# Substitutions in a minibinder against a metal-sensitive transcriptional regulator

The target is a metal-sensitive transcriptional regulator from *Candidatus* Stercoripulliclostridium, or possibly one domain of it. The site is a largely helical surface in which hydrophobic side chains are bordered by lysines, glutamates and small polar residues.

Target sequence: MNEACVNKHEYNADVIKRLKRIEGQIKGIVNMVEDGADCDAVLTQMLAAKGALKTVGNIVIKDHLTHCVKESIERGESDVMEAFSSIIEKFIN

Starting binder sequence: SIRQPLLTAAYYILQAIVNLMQEDAEEEEEAGAGETEESRRRRRRRRRRIRANLRRFRRLMRRARAA

In silico complex, binder last:
């Protein structure tokens, strides 16, 4: 992971805020399971958390493409873009 | 050399892929647990487009490496 590239991203505050909200969602799911909530209710909350995490991942992916990958291509480098495409493929499922 | 134009084209293909991924995530988040059959069909079509673009991206990268 290129830390210098990550530190130049403008997304940090929004990503952190969204991740903290997801952290709260996960803690809520833990409490639901401990309290014996119905399986349907637990799964519904898990789906919401999954969707929220996917959205955050897309924000990070888009920012990385716009800044780090673009700069790499402008320098004639292909390794960053190739590594990025592999991550995208795994992220899509 | 055609290497740089090929890398630039591959970059734009990745942009298209990322935009499709964003649309997919937004539709999934909006639907929540109650995704309709219509929404499911749209998502399948979108994923086919993503896969096609990945194949094009890989072809461009192979050409760039050979250049």
């Amino acid at each position: 992971m290129n830390e210098a590239c990550v530190n130049k991203h403008e997304y940090n505050a929004d990503v952190i805020k969204r991740l903290k909200r997801i952290e709260g969602q996960i803690k809520g799911i833990v409490n639901m399971v401990e309290d014996g909530a119905d399986c349907d209710a637990v799964l519904t909350q898990m789906l919401a958390a999954k969707g929220a995490l996917k959205t955050v991942g897309n924000i990070v992916i888009k920012d990385h493409l716009t800044h780090c990958v673009k700069e790499s291509i402008e320098r004639g480098e292909s390794d960053v873009m190739e590594a990025f495409s592999s991550i995208i493929e795994k992220f899509i499922n | 050399s055609i290497r740089q134009p090929l890398l630039t084209a591959a970059y734009y293909i990745l942009q298209a892929i990322v935009n499709l991924m964003q649309e997919d995530a937004e539709e999934e988040e909006e639907a929540g647990a109650g995704e309709t059959e219509e929404s499911r069909r749209r998502r399948r079509r979108r994923r086919r487009r993503i896969r096609a673009n990945l194949r094009r991206f890989r072809r461009l990268m192979r050409r760039a490496r050979a250049a």

All structures and outcomes described here are computed predictions, and none has been checked by experiment.

The 67-residue binder has two helices joined by a loop. In the starting model, its first helix runs from target Gly76 and Ile73, across Leu65, to Lys54 and Thr55, while its second follows target Met81, Glu82, Glu89 and Ile92. Each mutant is made from, and compared with, the best design so far, called the incumbent.

## The first helix and its flanks

Changing binder Glu28 to Tyr makes no appreciable difference to the calculation. Near the end of the first helix, the glutamate forms a salt bridge with target Lys54, whereas the tyrosine rests on target Gly51. The new packing may offset the lost charge pair. Glu28 is kept.

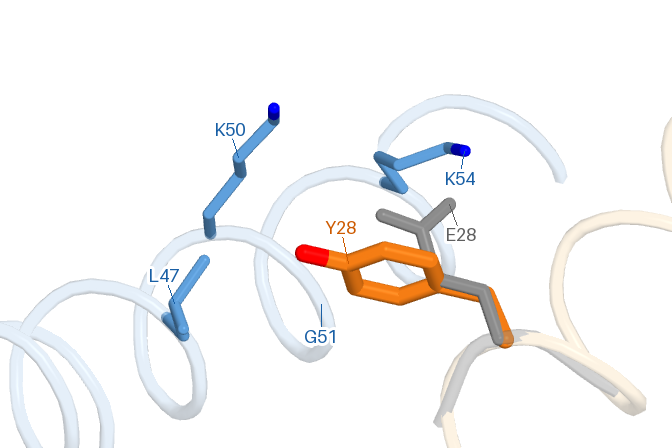
Binder Glu28 to Tyr beside target Gly51 and Lys54, with the old side chain in gray, the new one in orange and target residues in blue. Here and below, any dashes link polar atoms that lie close in one sampled model; the text counts only contacts that most of the models share.

A mutant combining binder Tyr11 to Lys and Leu54 to Phe is disfavored. On the first helix, Tyr11 lies against target Leu65, Val69 and Lys70 and hydrogen-bonds to the Leu65 backbone. Lysine reaches target Val69 and Ile73 but gives up the rest. On the second helix, Phe54 adds target Ile88 and Ile92 to leucine's contact with Glu89, while binder Ile50 loses Ile92. Removing the ring at position 11 is a plausible cost, although either substitution could be responsible.

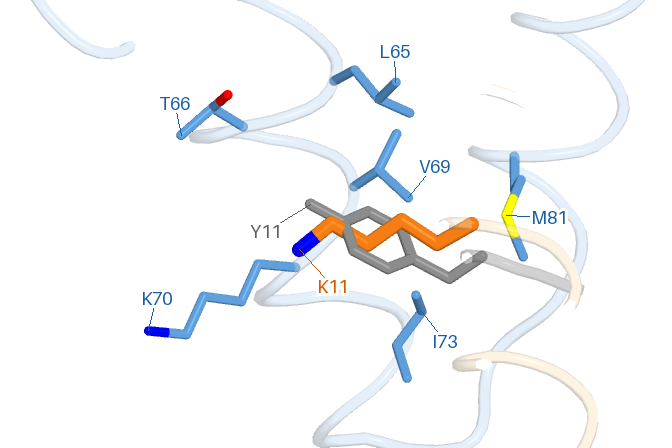
Binder Tyr11 to Lys among target Leu65, Val69, Lys70 and Ile73.

Binder Leu7 to Ile with Met61 to Glu is also disfavored by the calculation. Early in the first helix, Leu7 meets target Ile73 and Gly76, but isoleucine only grazes target Met81. Late in the second, Met61 covers target Met81 and Glu82, while glutamate leaves Met81 and sets a negative charge beside Glu82. Binder Gln4 and Tyr11 lose their hydrogen bonds to the target backbone. Poorer fit and charge repulsion may both contribute.

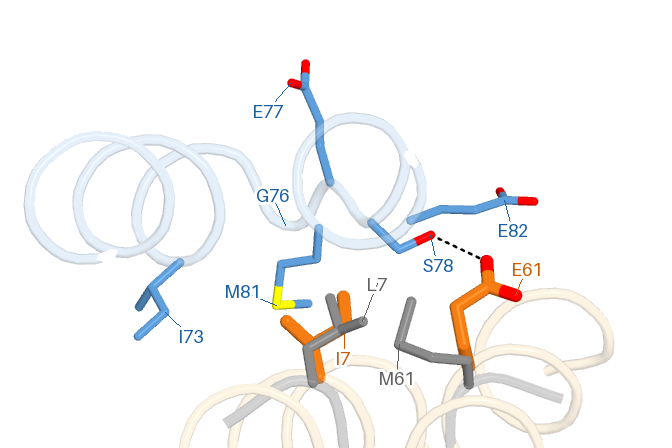
Binder Leu7 to Ile and Met61 to Glu, with target Ile73, Gly76, Met81 and Glu82.

When binder Val18 to Arg accompanies Ala33 to Gln, the calculation disfavors the result. Val18, midway along the first helix, sits among target Ile61, Lys62 and Leu65. Arginine keeps these neighbors but brings positive charge close to Lys62, in a largely nonpolar setting. That seems the likelier cause, since neither alanine nor glutamine at loop position 33 holds a steady contact with the target.

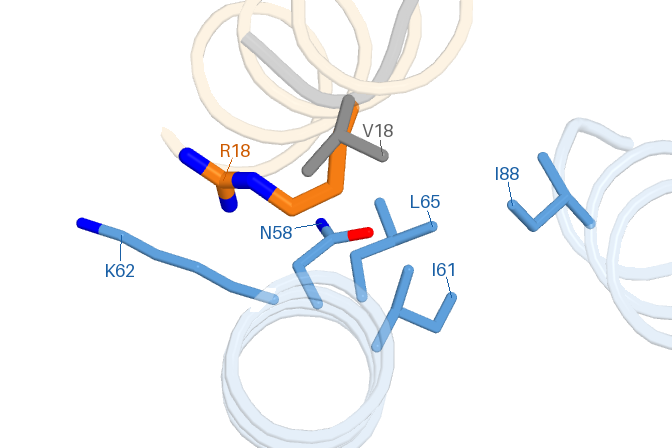
Binder Val18 to Arg beside target Ile61, Lys62 and Leu65.

## The loop and the region of target Lys54

The substitution of binder Ala33 to Met is neither favored nor disfavored. Methionine extends from the loop to target Thr44 and Leu47, where alanine has no lasting contact. Peripheral packing from a presumably flexible segment may be worth little, and it is not carried forward.

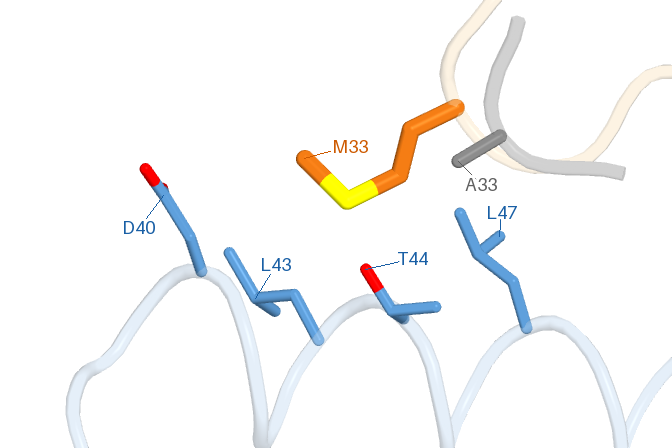
Binder Ala33 to Met near target Thr44 and Leu47.

Binder Ala25 to Leu is strongly disfavored. The alanine, late in the first helix, lies against target Lys54. The mutant cannot be placed on the target with confidence, so its contacts are unknown. One reasonable inference is that the helices approach too closely here to admit a bulky side chain.

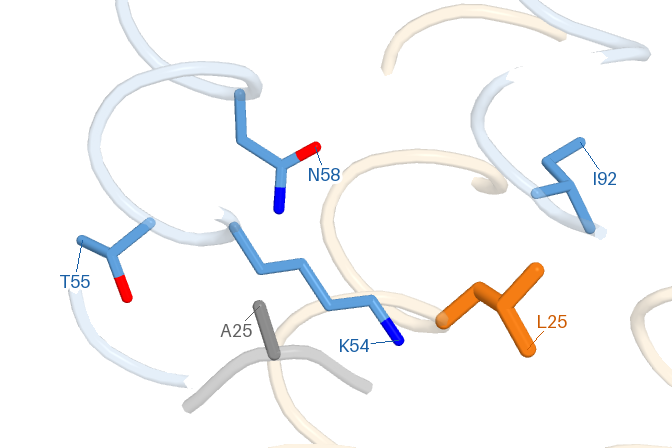
Binder Ala25 to Leu, superimposed on the incumbent's pose, with target Lys54, Thr55 and Asn58.

## Around target Leu65 and Met81

For binder Gln4 to Ser plus Tyr11 to Val, the calculation is again strongly unfavorable. Near the start of the first helix, Gln4 hydrogen-bonds to the backbone of target Ile73, while the shorter serine finds no steady partner. Val11 touches target Lys70, Ile73 and Met81 but lacks tyrosine's contacts with Leu65 and Val69. Both side chains may simply be too short, though their effects cannot be separated.

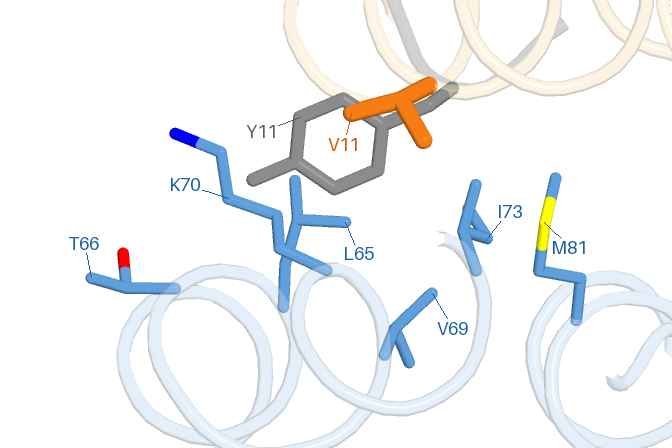
Binder Tyr11 to Val, with target Leu65, Val69, Lys70, Ile73 and Met81.

Binder Asn19 to Ser comes out about level with the incumbent. This first-helix asparagine only brushes target Lys62, and serine makes no consistent contact, so there appears to be little to lose. Asn19 stays.

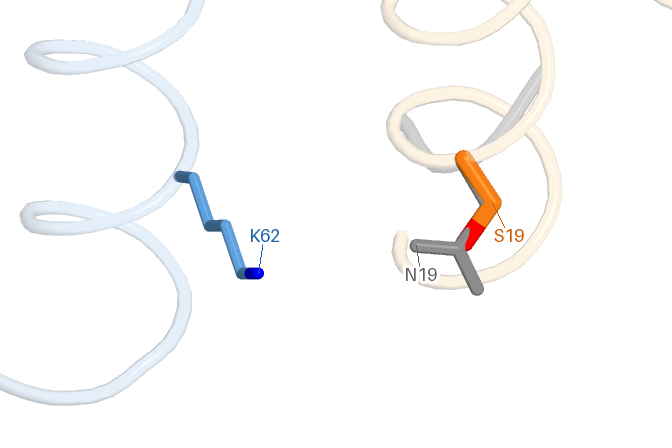
Binder Asn19 to Ser near target Lys62.

The single substitution of binder Leu14 to Trp is heavily disfavored. From the middle of the first helix, leucine fits against target Leu65, Met81 and Phe84. Tryptophan instead meets target Leu65, Val69 and Ile88 and hydrogen-bonds to Thr66. The binder shifts, and its Gln4, Leu7 and Ala10 lose contacts with target Ile73, Gly76 and Met81, respectively. The indole is probably too large for this hydrophobic hollow, gaining its own contacts at its neighbors' expense.

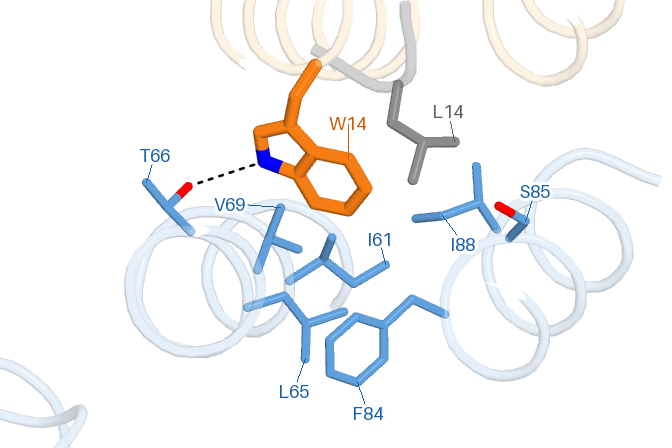
Binder Leu14 to Trp among target Leu65, Thr66, Val69, Phe84 and Ile88.

Pairing binder Ala10 to Val with Phe57 to Tyr gives a disfavored mutant. These positions, on the first and second helices, both touch target Met81 before and after the change. Tyr57 also retains packing on target Ser85 and adds hydrogen bonds to Ser85 and the Met81 backbone. Meanwhile, binder Leu7 loses target Ile73, and binder Tyr11 loses target Val69 and its bond to Leu65. Extra bulk around Met81, from either substitution, may unsettle the first helix more than the new bonds repay.

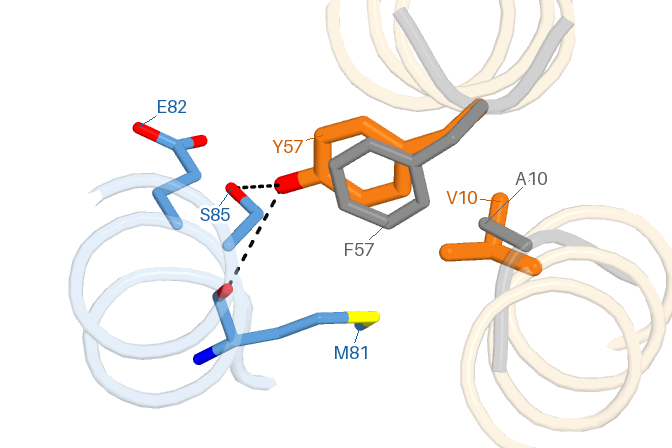
Binder Phe57 to Tyr and Ala10 to Val, with target Met81, Glu82 and Ser85.

## The face from target Thr55 to Ile73

Binder Gln15 to Glu together with Ala25 to Ser is favored by the calculation. Position 15, in the first helix, lies on target Leu65 with either side chain. Ser25 preserves alanine's contact with target Lys54, adds packing on Thr55, and hydrogen-bonds to Thr55 and Asn58. Binder Asn19 gains a hydrogen bond to target Lys62, and binder Val18 and Met21 gain packing on target Phe84 and Asn58, respectively, although binder Tyr11 loses its bond to the target backbone.

Serine offers a hydroxyl with little added volume, which could explain why it suits a polar spot where leucine is disfavored. Neither substitution is tested alone, however. Both pass into the new incumbent.

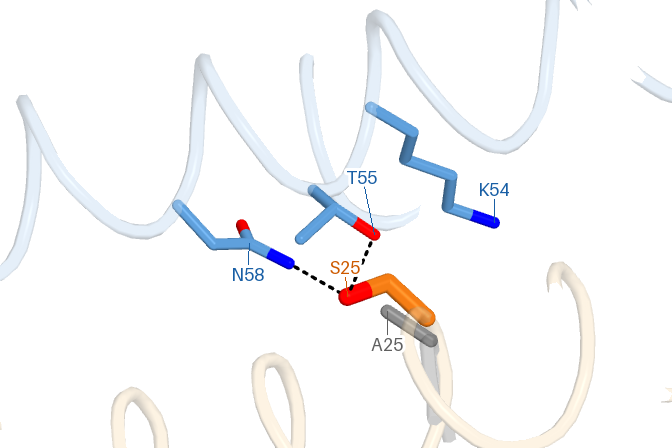
Binder Ala25 to Ser beside target Lys54, Thr55 and Asn58.

With binder Tyr11 to Phe and Ile50 to Met, the calculation shows no clear preference. Phenylalanine covers target Leu65, Val69 and Lys70 as tyrosine does, suggesting that the ring matters more than the hydroxyl in this incumbent. On the second helix, methionine keeps isoleucine's contact with target Ile92, while binder Met21 loses packing on target Asn58 and Ile92. Neither substitution is adopted.

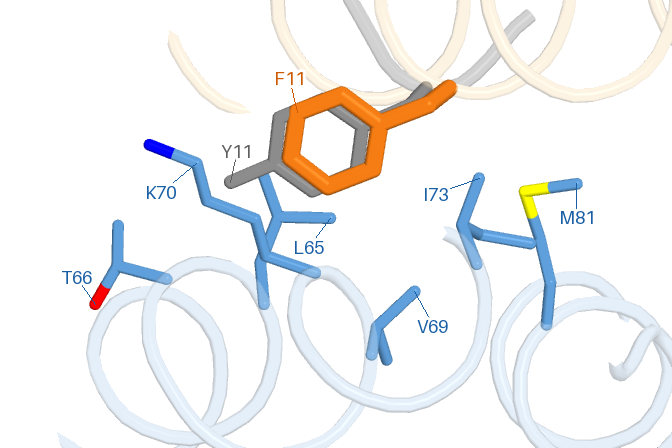
Binder Tyr11 to Phe against target Leu65, Val69 and Lys70.

The mutant carrying binder Leu7 to Tyr and Val18 to Asp is disfavored by a wide margin. In the incumbent, Leu7 touches target Ile73, Gly76 and Ser78, and Val18 touches target Ile61, Lys62, Leu65 and Phe84. No reliable arrangement emerges for the mutant. Burying a carboxylate among mostly hydrophobic neighbors is expected to be costly, but the larger ring at position 7 may also interfere.

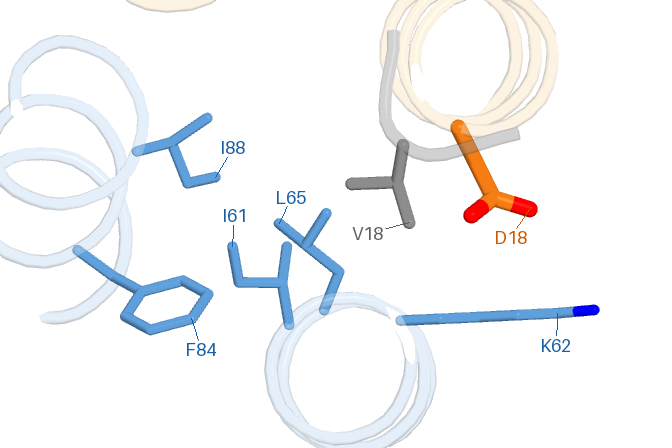
Binder Val18 to Asp, with target Ile61, Lys62, Leu65 and Phe84.

Binder Leu7 to Met combined with Leu54 to Ile is likewise strongly disfavored. Position 7 leaves target Ile73, Gly76 and Ser78 for a faint contact with Ser85, and position 54 leaves target Glu89 to skim Ile73. Binder Gln4 and Tyr11 lose contacts too. Such different partners suggest that the binder sits differently, although the contacts do not explain why these conservative changes would move it.

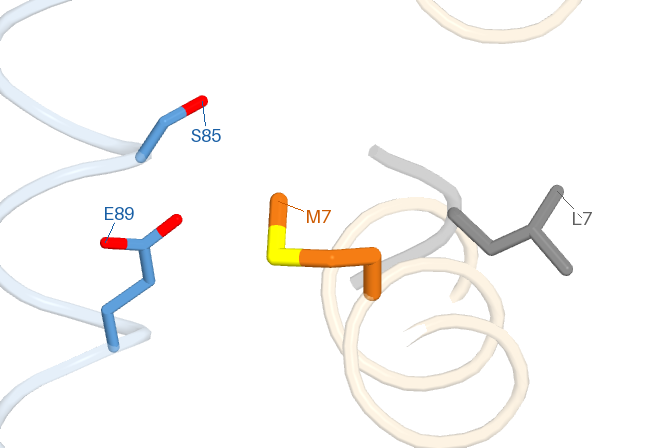
Binder Leu7 to Met near target Ser85 and Glu89, with the incumbent superimposed on the mutant's pose.

Introducing binder Leu7 to Arg and Gln22 to Leu yields a mutant that the calculation sharply disfavors. Leu7 ordinarily occupies the patch by target Ile73, while Gln22, farther along the first helix, has only glancing contact with target Thr55, Asn58 and Ile59. The modelled complex is too uncertain to supply new contacts. A long, charged arginine may be a poor replacement for a closely packed leucine.

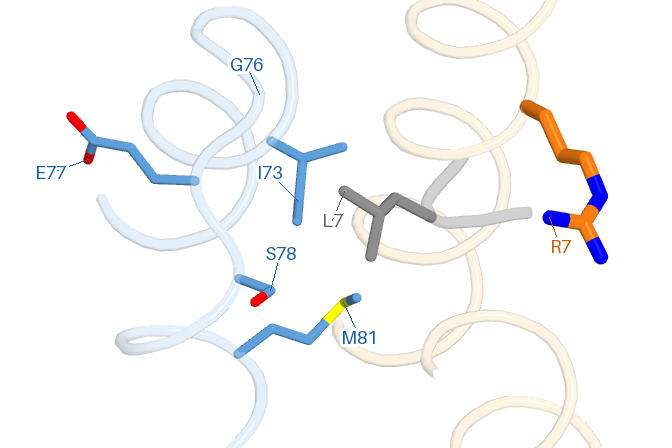
Binder Leu7 to Arg, superimposed on the incumbent's pose, with target Ile73, Gly76 and Ser78.

On its own, binder Gln22 to Leu is favored, and this mutant becomes the incumbent. Leucine settles against target Asn58 in place of glutamine's marginal contacts. Firmer packing, perhaps aided by leucine's high helix propensity, may account for the gain. The result also points to Arg7 as the liability in the preceding mutant.

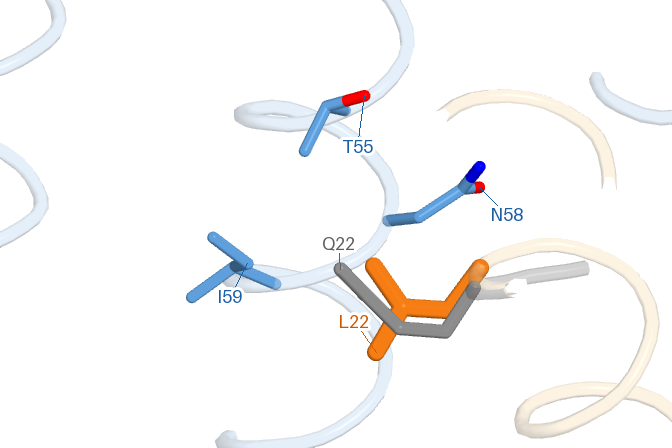
Binder Gln22 to Leu beside target Thr55, Asn58 and Ile59.

## The second helix

Binder Arg47 to His with Leu54 to Met leaves the assessment essentially unchanged. Neither residue at position 47 engages the target steadily, and methionine lies on target Glu89 as leucine does. Binder Leu7 and Ala33 pick up contacts with target Met81 and Thr44, respectively, without evident benefit. The incumbent stands.

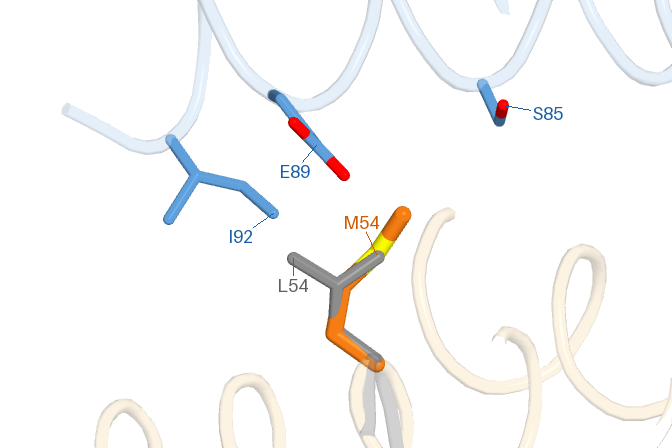
Binder Leu54 to Met, with target Ser85, Glu89 and Ile92.

Taken alone, binder Arg47 to His is strongly disfavored by the calculation. The position has no stable target contact before or after, yet binder Leu7, Ala10 and Tyr11 lose their packing on target Ile73, Met81 and Val69, respectively. An indirect effect on the binder's fold is possible. The contacts explain neither the size of the penalty nor its absence alongside Met54.

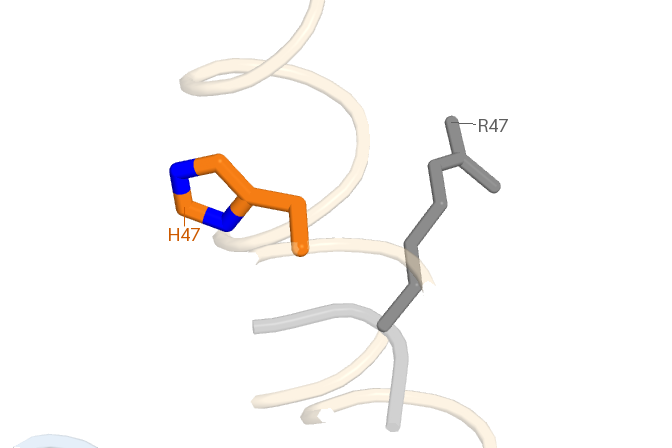
Binder Arg47 to His, with the incumbent superimposed on the mutant's pose and no target residue near enough to draw.

## The interface as a whole

The best design overall carries binder Gln15 to Glu, Gln22 to Leu and Ala25 to Ser. It is favored over the starting design, and its interface is predicted with confidence.

Final binder sequence: SIRQPLLTAAYYILEAIVNLMLEDSEEEEEAGAGETEESRRRRRRRRRRIRANLRRFRRLMRRARAA

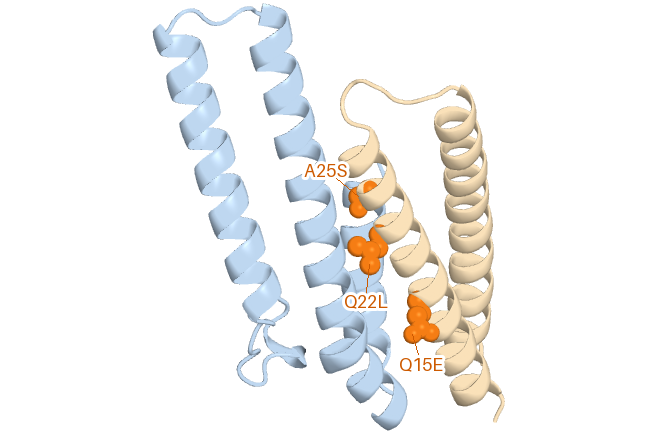
The whole final complex, with the target in pale blue, the binder in pale orange and side chains that differ from the start as orange spheres.

The predictions favor a binder whose first helix presents a closely sized hydrophobic face. This means leucine at position 7 against target Ile73, an aromatic ring at 11 over target Leu65, Val69 and Lys70, leucine at 14 between target Leu65, Met81 and Phe84, and a compact nonpolar residue at 18 beside target Ile61. Binder Met21, never varied, continues this face onto target Ile88, Phe91 and Ile92. Near target Thr55 and Asn58, the preference is for leucine at binder position 22 and a small residue at 25, where hydrogen-bonding serine is favored in company with Glu15.

Polar contacts frame this core in the model. Binder Arg3 and Gln4 bond to the target backbone, and binder Glu28, Arg58 and Arg65 pair with target Lys54, Glu89 and Glu82, respectively, although Glu28 appears replaceable. From the second helix, Phe57 and Met61 cover target Met81.

The calculation argues most directly against bulk at binder positions 14 and 25, arginine at 7, and histidine at 47 on its own. Paired substitutions also counsel against other replacements for Leu7, charge at 18, an acid facing target Glu82, loss of the ring at 11, and crowding around target Met81. An added contact is not in itself predicted to improve binding, particularly when it comes with lost packing along the first helix.